Designing a nanobody against a UPAR/Ly6 domain-containing protein

Target, a UPAR/Ly6 domain-containing protein from Percomorphaceae: MKTVIFALLVLLATTQSEALRCKCGGTYRNCRDPVETCYGSNQACASVIITVGSRPSYFQSCMSLLDCNKLNRPGISTARCCTTDLCNR

Starting nanobody, numbered sequentially along the chain: EVQLVESGGGLVQPGGSLRLSCAASGYTVSTGFNGWYRQAPGKGREFVAAIDPDGRTSYADSVKGRFTISRDNSKNTVYLQMNSLRAEDTAVYYCAAFDVRSGYKFYWGQGTQVTVSS

Predicted starting complex, target first:
Amino acid sequence: MKTVIFALLVLLATTQSEALRCKCGGTYRNCRDPVETCYGSNQACASVIITVGSRPSYFQSCMSLLDCNKLNRPGISTARCCTTDLCNR
Amino acid sequence: EVQLVESGGGLVQPGGSLRLSCAASGYTVSTGFNGWYRQAPGKGREFVAAIDPDGRTSYADSVKGRFTISRDNSKNTVYLQMNSLRAEDTAVYYCAAFDVRSGYKFYWGQGTQVTVSS
């Protein structure tokens, strides 16, 4: 009984790392779930602060690391980009 | 294909006014972030103004109170009204767009020259 449970836990552990998972939320995101699975190469978790207007807004998303870095635009947005599961919270 | 085309630049005396236009195609201005940047000779490109999908605006300190960004969604066009122009406003002005619906792409126009001189 313990051996079967241990084997199931090992199987679940070995299936966990196929794709990066990120927080999804904030303004301008139509999130189906609060956690988004990233598809494609060179993916990152983004946390973006949009500074346009009188109040900041933000969103969290999967995106390519290249696109995430392009969101550091003076006067419009800043982005924190990271590559471990759920790191963008 | 996204295209941003600036117009309305020209030569103007100090204290004068100009209105820049940025006509967009392949991109809907009402759902994106739009901005104006400028580049004076020998300097880097600097932020001037931005407007978000909700109509909220942001300005560089050097232009606050003199410049106003706006948009006309029916014409898919972003404007920069520039009043009380000074010599230091002389630059090439670039329209910029950030499209949240098309994979977070950032686009530039080709620029329009503004020259403030007596």

Every structure and binding outcome here was computed, not measured in an experiment.

Round 1. When Asp52Glu, Asp54Gly and Phe106Leu were modeled together, the complex was destabilized relative to the starting design. In the binder's CDR2, Asp52 had rested against target Val52, while Asp54 only grazed target Tyr28. In CDR3, Phe106 had packed against target Arg73 and Ile76. The variant could not be placed reliably, so its contacts were unknown and no single mutation could be blamed.

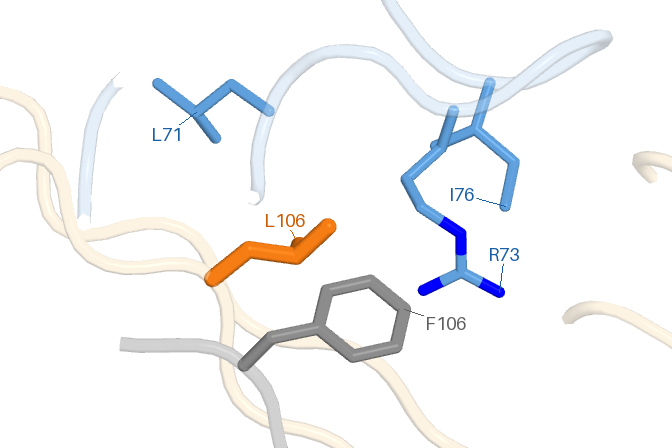
Phe106Leu near target Leu71, Arg73 and Ile76, with the old side chain in gray, the new one in orange and target residues in blue. These views use one predicted model apiece and draw its polar contacts as dashes; the description keeps to bonds found in a majority of the models.

Round 2. With Pro53Leu and Phe106Ile, affinity was predicted to decrease. Binder Pro53, in CDR2, had lain against target Tyr28. Both replacements were hydrophobic, but one removed proline's backbone constraint and the other a flat aromatic face. Either might have mattered, and no trustworthy pose emerged to distinguish them.

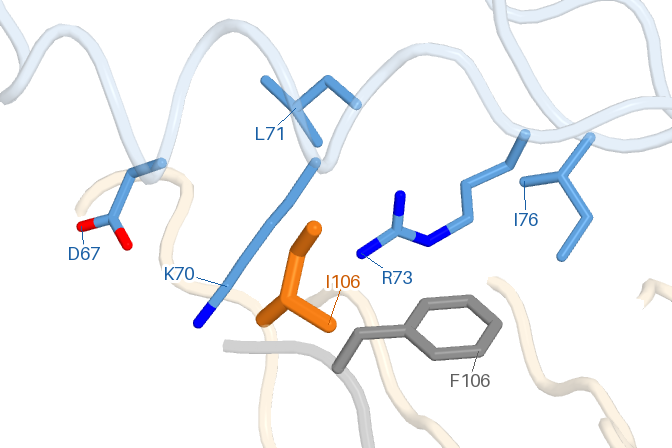
Phe106Ile with target Asp67, Lys70, Leu71, Arg73 and Ile76.

Round 3. For Pro53Ala, Phe98Lys and Gly103Arg, the computed call was worse. In the binder's CDR3, Phe98 had packed against Leu71 on a target helix, and Gly103 had brushed Asp67. Lysine would have brought a charge to a greasy contact, which is usually costly. With several mutations and an uncertain pose, that remained a guess.

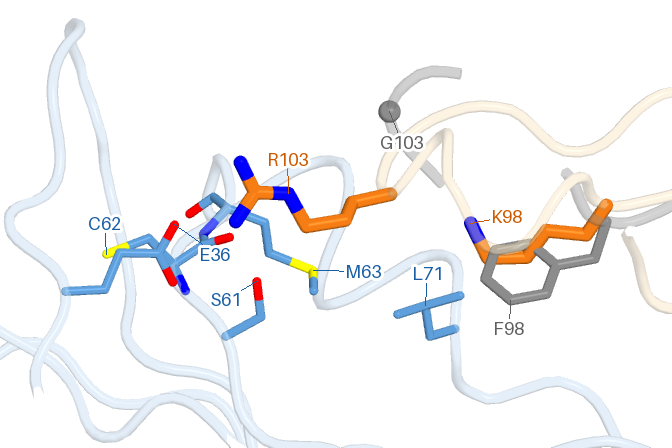
Gly103Arg and Phe98Lys laid onto the earlier design's pose, with target Glu36, Ser61, Met63 and Leu71.

Round 4. When Gly103Arg was modeled alone, the predicted stability of the complex was about the same. An arginine might have paired with target Asp67, but the pose was too uncertain to show this. The result suggested that the previous round's loss owed more to Pro53Ala, Phe98Lys or both. The starting design remained the best design so far.

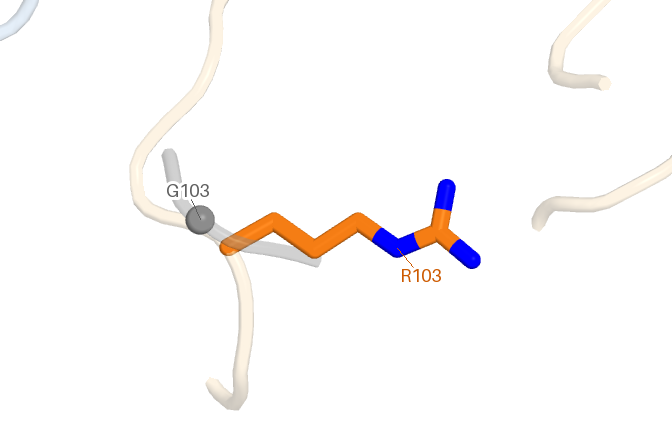
Gly103Arg, with no target residue close enough to be drawn.

Round 5. With Asp52Glu alone, affinity was expected to fall. Glutamate kept the charge of the aspartate that had touched target Val52 but carried it one carbon farther out. The new contacts could not be determined, though the result hinted that this CDR2 position had little room for extra length.

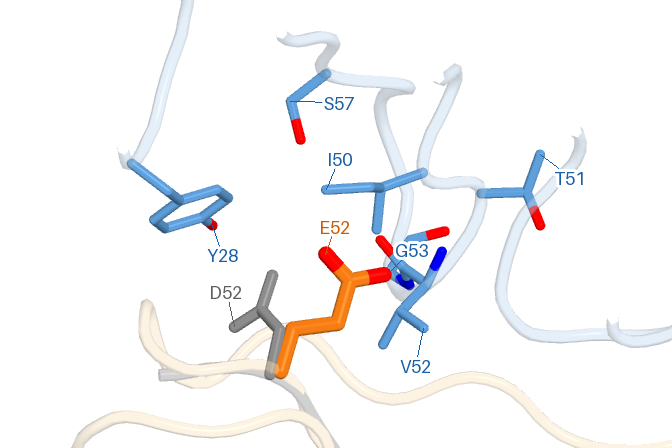
Asp52Glu laid onto the earlier design's pose, with target Tyr28, Thr51, Val52 and Gly53.

Round 6. For Phe106Ile alone, the prediction was worse, and the binder had no dependable placement. A phenyl ring can lie against both an arginine and an aliphatic side chain, as binder Phe106 had against target Arg73 and Ile76. The smaller, branched isoleucine probably covered that surface less well, so hydrophobicity alone seemed insufficient.

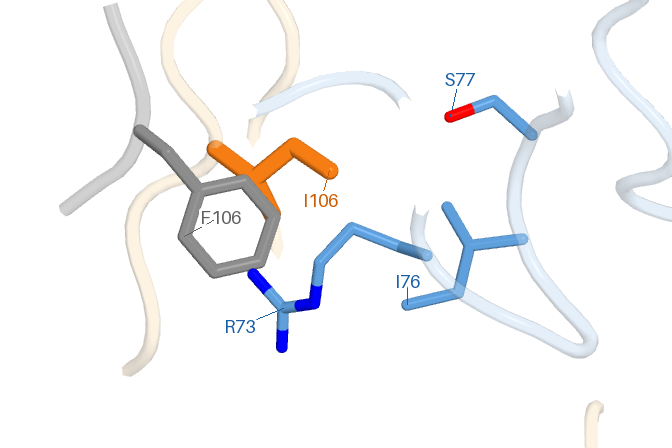
Phe106Ile with target Arg73, Ile76 and Ser77.

Round 7. Modeling Pro53Gly, Ser58Tyr and Tyr104Leu together destabilized the predicted complex. Binder Tyr104, in CDR3, had hydrogen-bonded to target Arg29 and Ser61 and packed against Arg29, Phe59 and Met63. Leucine offered neither its ring nor its hydroxyl. In CDR2, Ser58 beside target Val52 became much bulkier and Pro53 gave way to a flexible glycine. Without a reliable pose, these effects could not be separated.

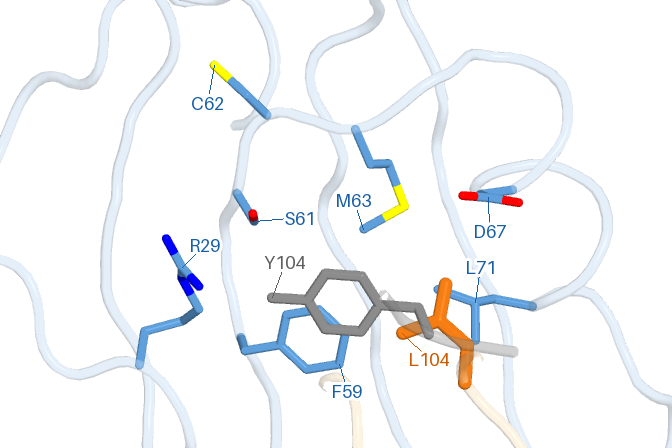
Tyr104Leu with target Arg29, Phe59, Ser61 and Met63.

Round 8. With Phe98Leu, affinity was predicted to increase. Leucine kept the contact with target Leu71, and the smaller side chain may have let the binder settle more comfortably. Binder Ser58 gained a hydrogen bond to the backbone of target Gly53, while binder Thr57 lost its backbone bond to that residue. Binder Tyr104 also bonded to the backbone of target Tyr28. This variant became the best design so far.

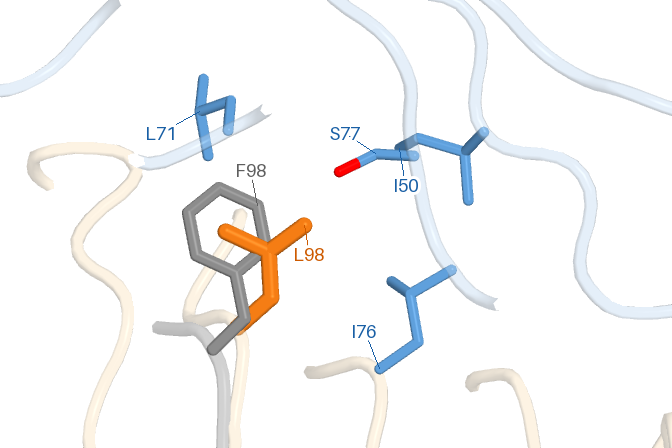
Phe98Leu with target Ile50, Leu71, Ile76 and Ser77.

Round 9. For Pro53Val, Val100Thr and Phe106Tyr, the computed call was far worse. Binder Pro53 had only skimmed target Tyr28, whereas Val100 in CDR3 had packed against it. Threonine there and tyrosine at 106, beside target Arg73 and Ile76, each introduced a hydroxyl, which is costly to bury without a partner. No credible pose was available to test that idea or single out a mutation.

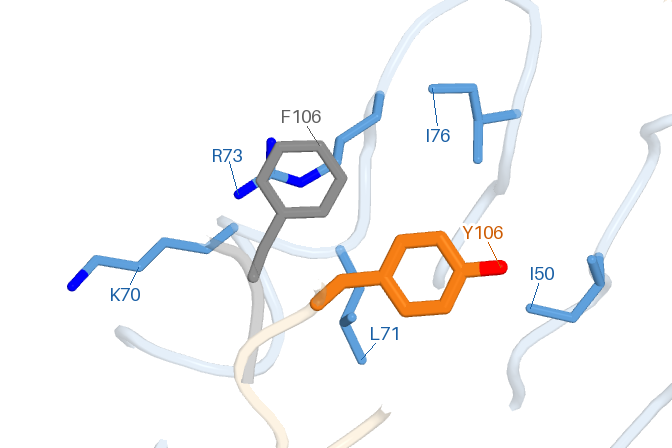
Phe106Tyr with target Ile50, Lys70, Leu71, Arg73 and Ile76.

Round 10. When Asp52Asn was modeled, the complex was essentially unaffected. Asparagine still packed against target Val52, and its amide added a hydrogen bond to that residue's backbone, while binder Arg56 lost contact with target Gly53. Taken with round 5, this suggested that length mattered more than charge at binder position 52. The mutation was not kept at this point.

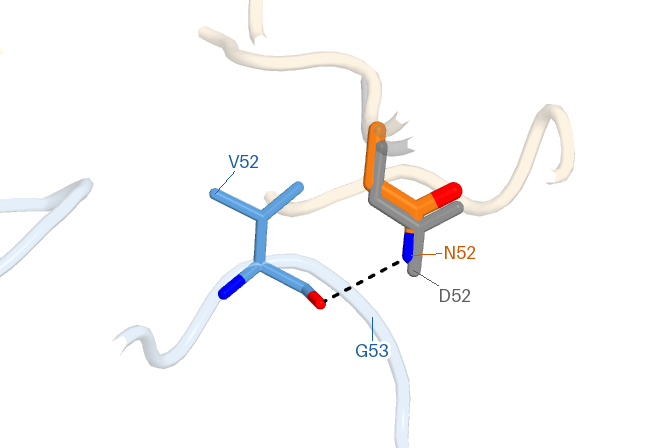
Asp52Asn with target Val52 and Gly53.

Round 11. With Arg56Thr and Ser58Glu, affinity was expected to drop. Binder Arg56 had touched target Gly53 while sitting near the like-charged target Arg55. Threonine removed that pairing and packed against target Gly53 and Ser54. Glu58 lay against target Val52 but lacked serine's hydrogen bond to the Gly53 backbone. Losing that bond may have contributed, though the mutations were not separated here.

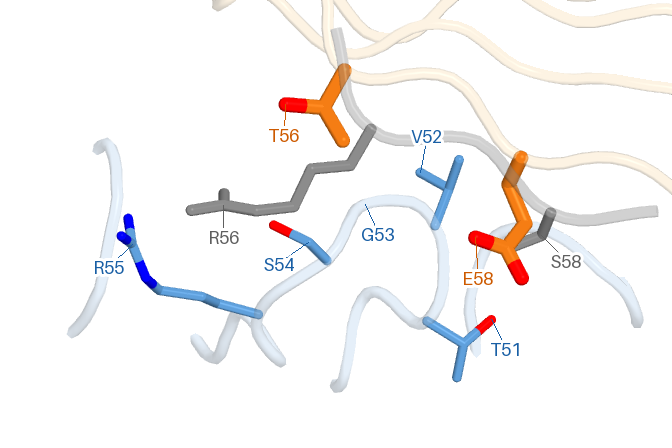
Arg56Thr and Ser58Glu along the target stretch from Thr51 to Arg55.

Round 12. For Asp52Asn with Tyr104Phe, the prediction was better. Binder position 104 gave up its hydrogen bonds to target Arg29 and the Tyr28 backbone, but its packing spread from Arg29 and Phe59 to include Tyr28 and Met63. Binder Asn52 stayed against target Val52, which binder Ser58 now touched too. Since Asp52Asn alone had been neutral, the better-seated ring was the likelier cause, although Tyr104Phe was not tested alone. Both mutations joined Phe98Leu in the best design so far.

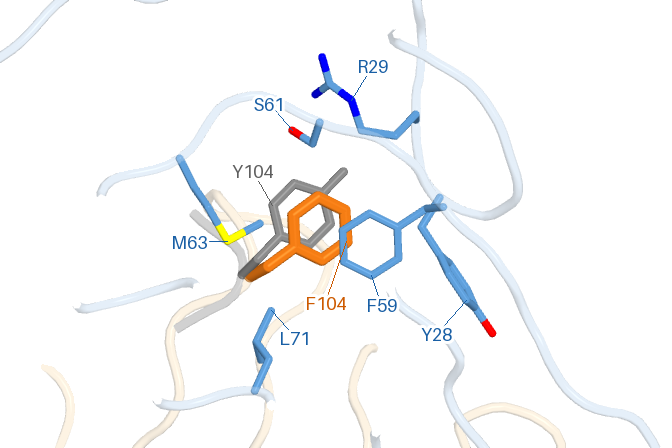
Tyr104Phe with target Tyr28, Arg29, Phe59 and Met63.

Round 13. When Phe104Ser was modeled, the complex was destabilized. Serine hydrogen-bonded to target Arg29 and Ser61 but gave up all of the ring's packing. Binder Pro53 and Asp54 gained contacts with target Tyr28, while the framework residues Tyr37 and Phe47 lost their hold on the target's Pro74–Gly75 stretch. New hydrogen bonds apparently could not replace a large buried surface at this position.

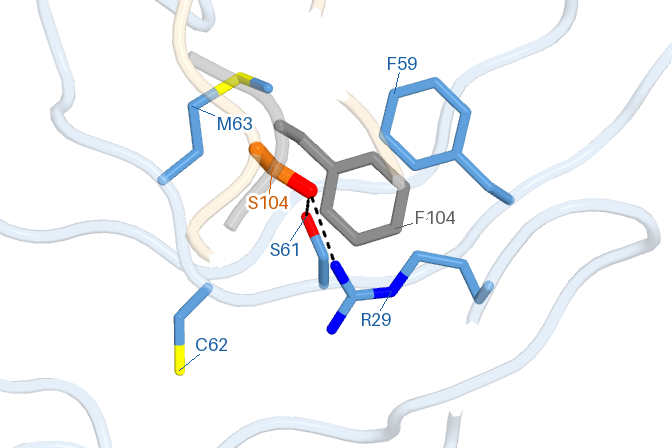
Phe104Ser, with the old binder laid onto the new pose, beside target Arg29, Phe59, Ser61 and Met63.

Round 14. With Arg56Ser, predicted affinity decreased. The mutation removed the positive charge near target Arg55, which might have been expected to help, and left a serine in only glancing contact with target Val52, Gly53 and Ser54. The contacts did not explain the loss. As in round 11, removing an apparent repulsion brought no overall gain.

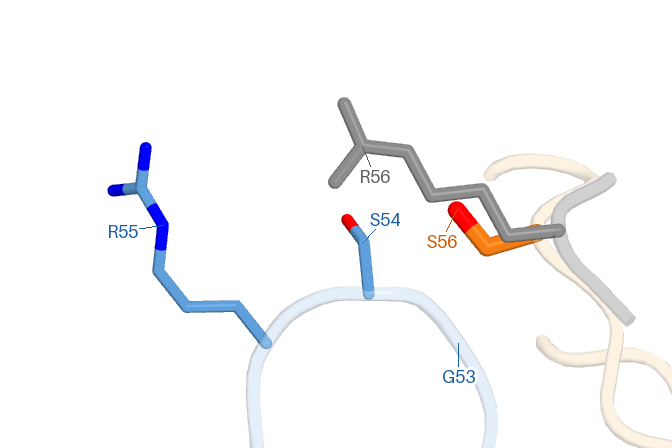
Arg56Ser with target Gly53, Ser54 and Arg55.

Round 15. For Ser58Gly, the computed call was worse. Binder Ser58 had packed against target Val52 and hydrogen-bonded to the backbone of target Gly53. Glycine lost the bond and hardly reached Val52, although binder Arg56 no longer sat close to target Arg55. The position seemed to need a side chain able to bond to the target, and glycine may also have loosened the binder's backbone.

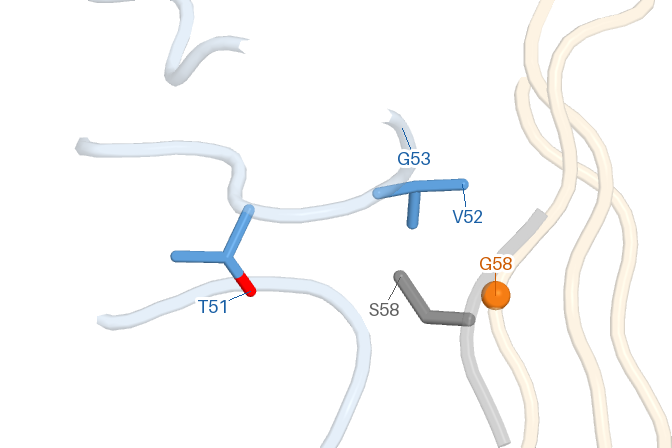
Ser58Gly with target Thr51, Val52 and Gly53.

Round 16. When Phe33Tyr, Ser58Arg and Gly103Ser were modeled together, the complex was greatly stabilized. In CDR1, Tyr33 kept phenylalanine's packing against target Tyr28, Ile50 and Val52 and added hydrogen bonds to target Tyr28 and Ser57. Binder Arg58 traded serine's contacts for hydrogen bonds to target Thr51 and the Gly75 backbone. Ser103, like the glycine before it, made no steady contact. Elsewhere, binder Tyr37 gained a bond to the target's Arg73 backbone, binder Phe106 reached Lys70 and Leu71, and binder Arg56 no longer sat close to Arg55. Binder Phe47 lost target Pro74, and binder Phe104 lost Met63. Adding polar bonds while keeping the aromatic packing was a plausible reason for the gain, but no mutation could be credited alone. All three were carried into the best design so far.

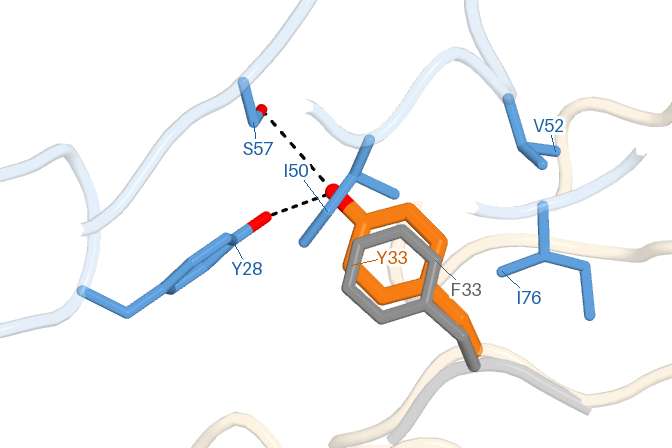
Phe33Tyr with target Tyr28, Ile50, Val52 and Ser57.

Round 17. With Val100Pro, affinity was predicted to fall sharply. Proline still packed against target Tyr28, and binder Leu98 even gained a contact with target Ile76, so the contacts did not account for the result. Proline restricts the backbone and lacks an amide hydrogen, which may have strained CDR3.

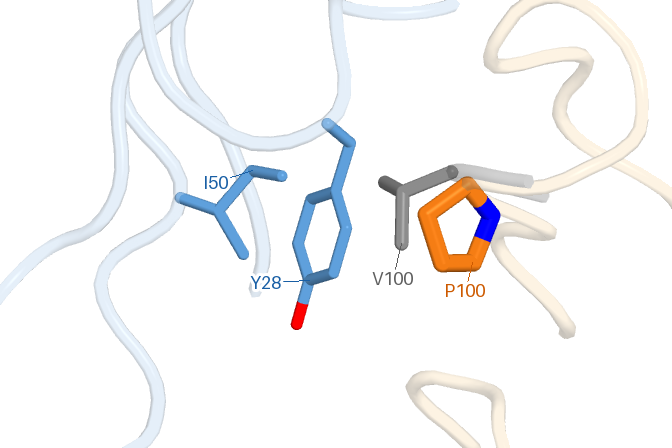
Val100Pro with target Tyr28 and Ile50.

The best design overall came from round 16 and carried Phe33Tyr, Asp52Asn, Ser58Arg, Phe98Leu, Gly103Ser and Tyr104Phe. It was predicted to bind far better than the starting design, with a confidently modeled interface.

Final sequence: EVQLVESGGGLVQPGGSLRLSCAASGYTVSTGYNGWYRQAPGKGREFVAAINPDGRTRYADSVKGRFTISRDNSKNTVYLQMNSLRAEDTAVYYCAALDVRSSFKFYWGQGTQVTVSS

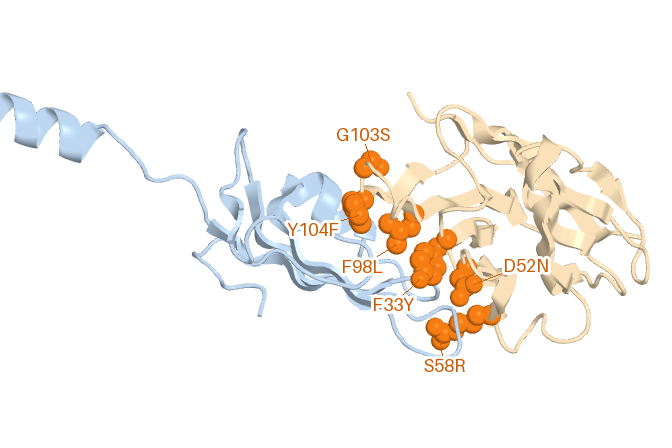
The whole final complex, with the target in pale blue, the binder in pale orange and the side chains that differ from the start as orange spheres.

The predictions favored a binder that covered this target's hydrophobic surface with well-fitted side chains. Binder position 104 did best with phenylalanine against target Tyr28, Arg29 and Phe59, and position 106 with phenylalanine against Lys70, Leu71, Arg73 and Ile76. Leucine suited position 98, facing target Ile50 and Leu71, and valine suited position 100, beside Tyr28. An aromatic ring at 33 covered target Tyr28, Ile50 and Val52, with tyrosine also bonding to Tyr28 and Ser57.

Around that packing, the favored design had a short side chain at 52 against target Val52, arginine at 56, and arginine at 58 bonding to target Thr51 and the Gly75 backbone. The binder's Ala50, framework Tyr37, Phe47 and Trp108 supported the target loop from Arg73 to Ile76, and binder Lys105 formed a salt bridge with target Asp67, though none of these was varied.

The predictions argued against glutamate at 52, serine at 56 or 104, glycine at 58, proline at 100 and isoleucine at 106. Every variant that replaced Pro53 also fared worse, but always alongside other mutations. Overall, the models favored hydrogen bonds added on top of good packing over those that came at its expense.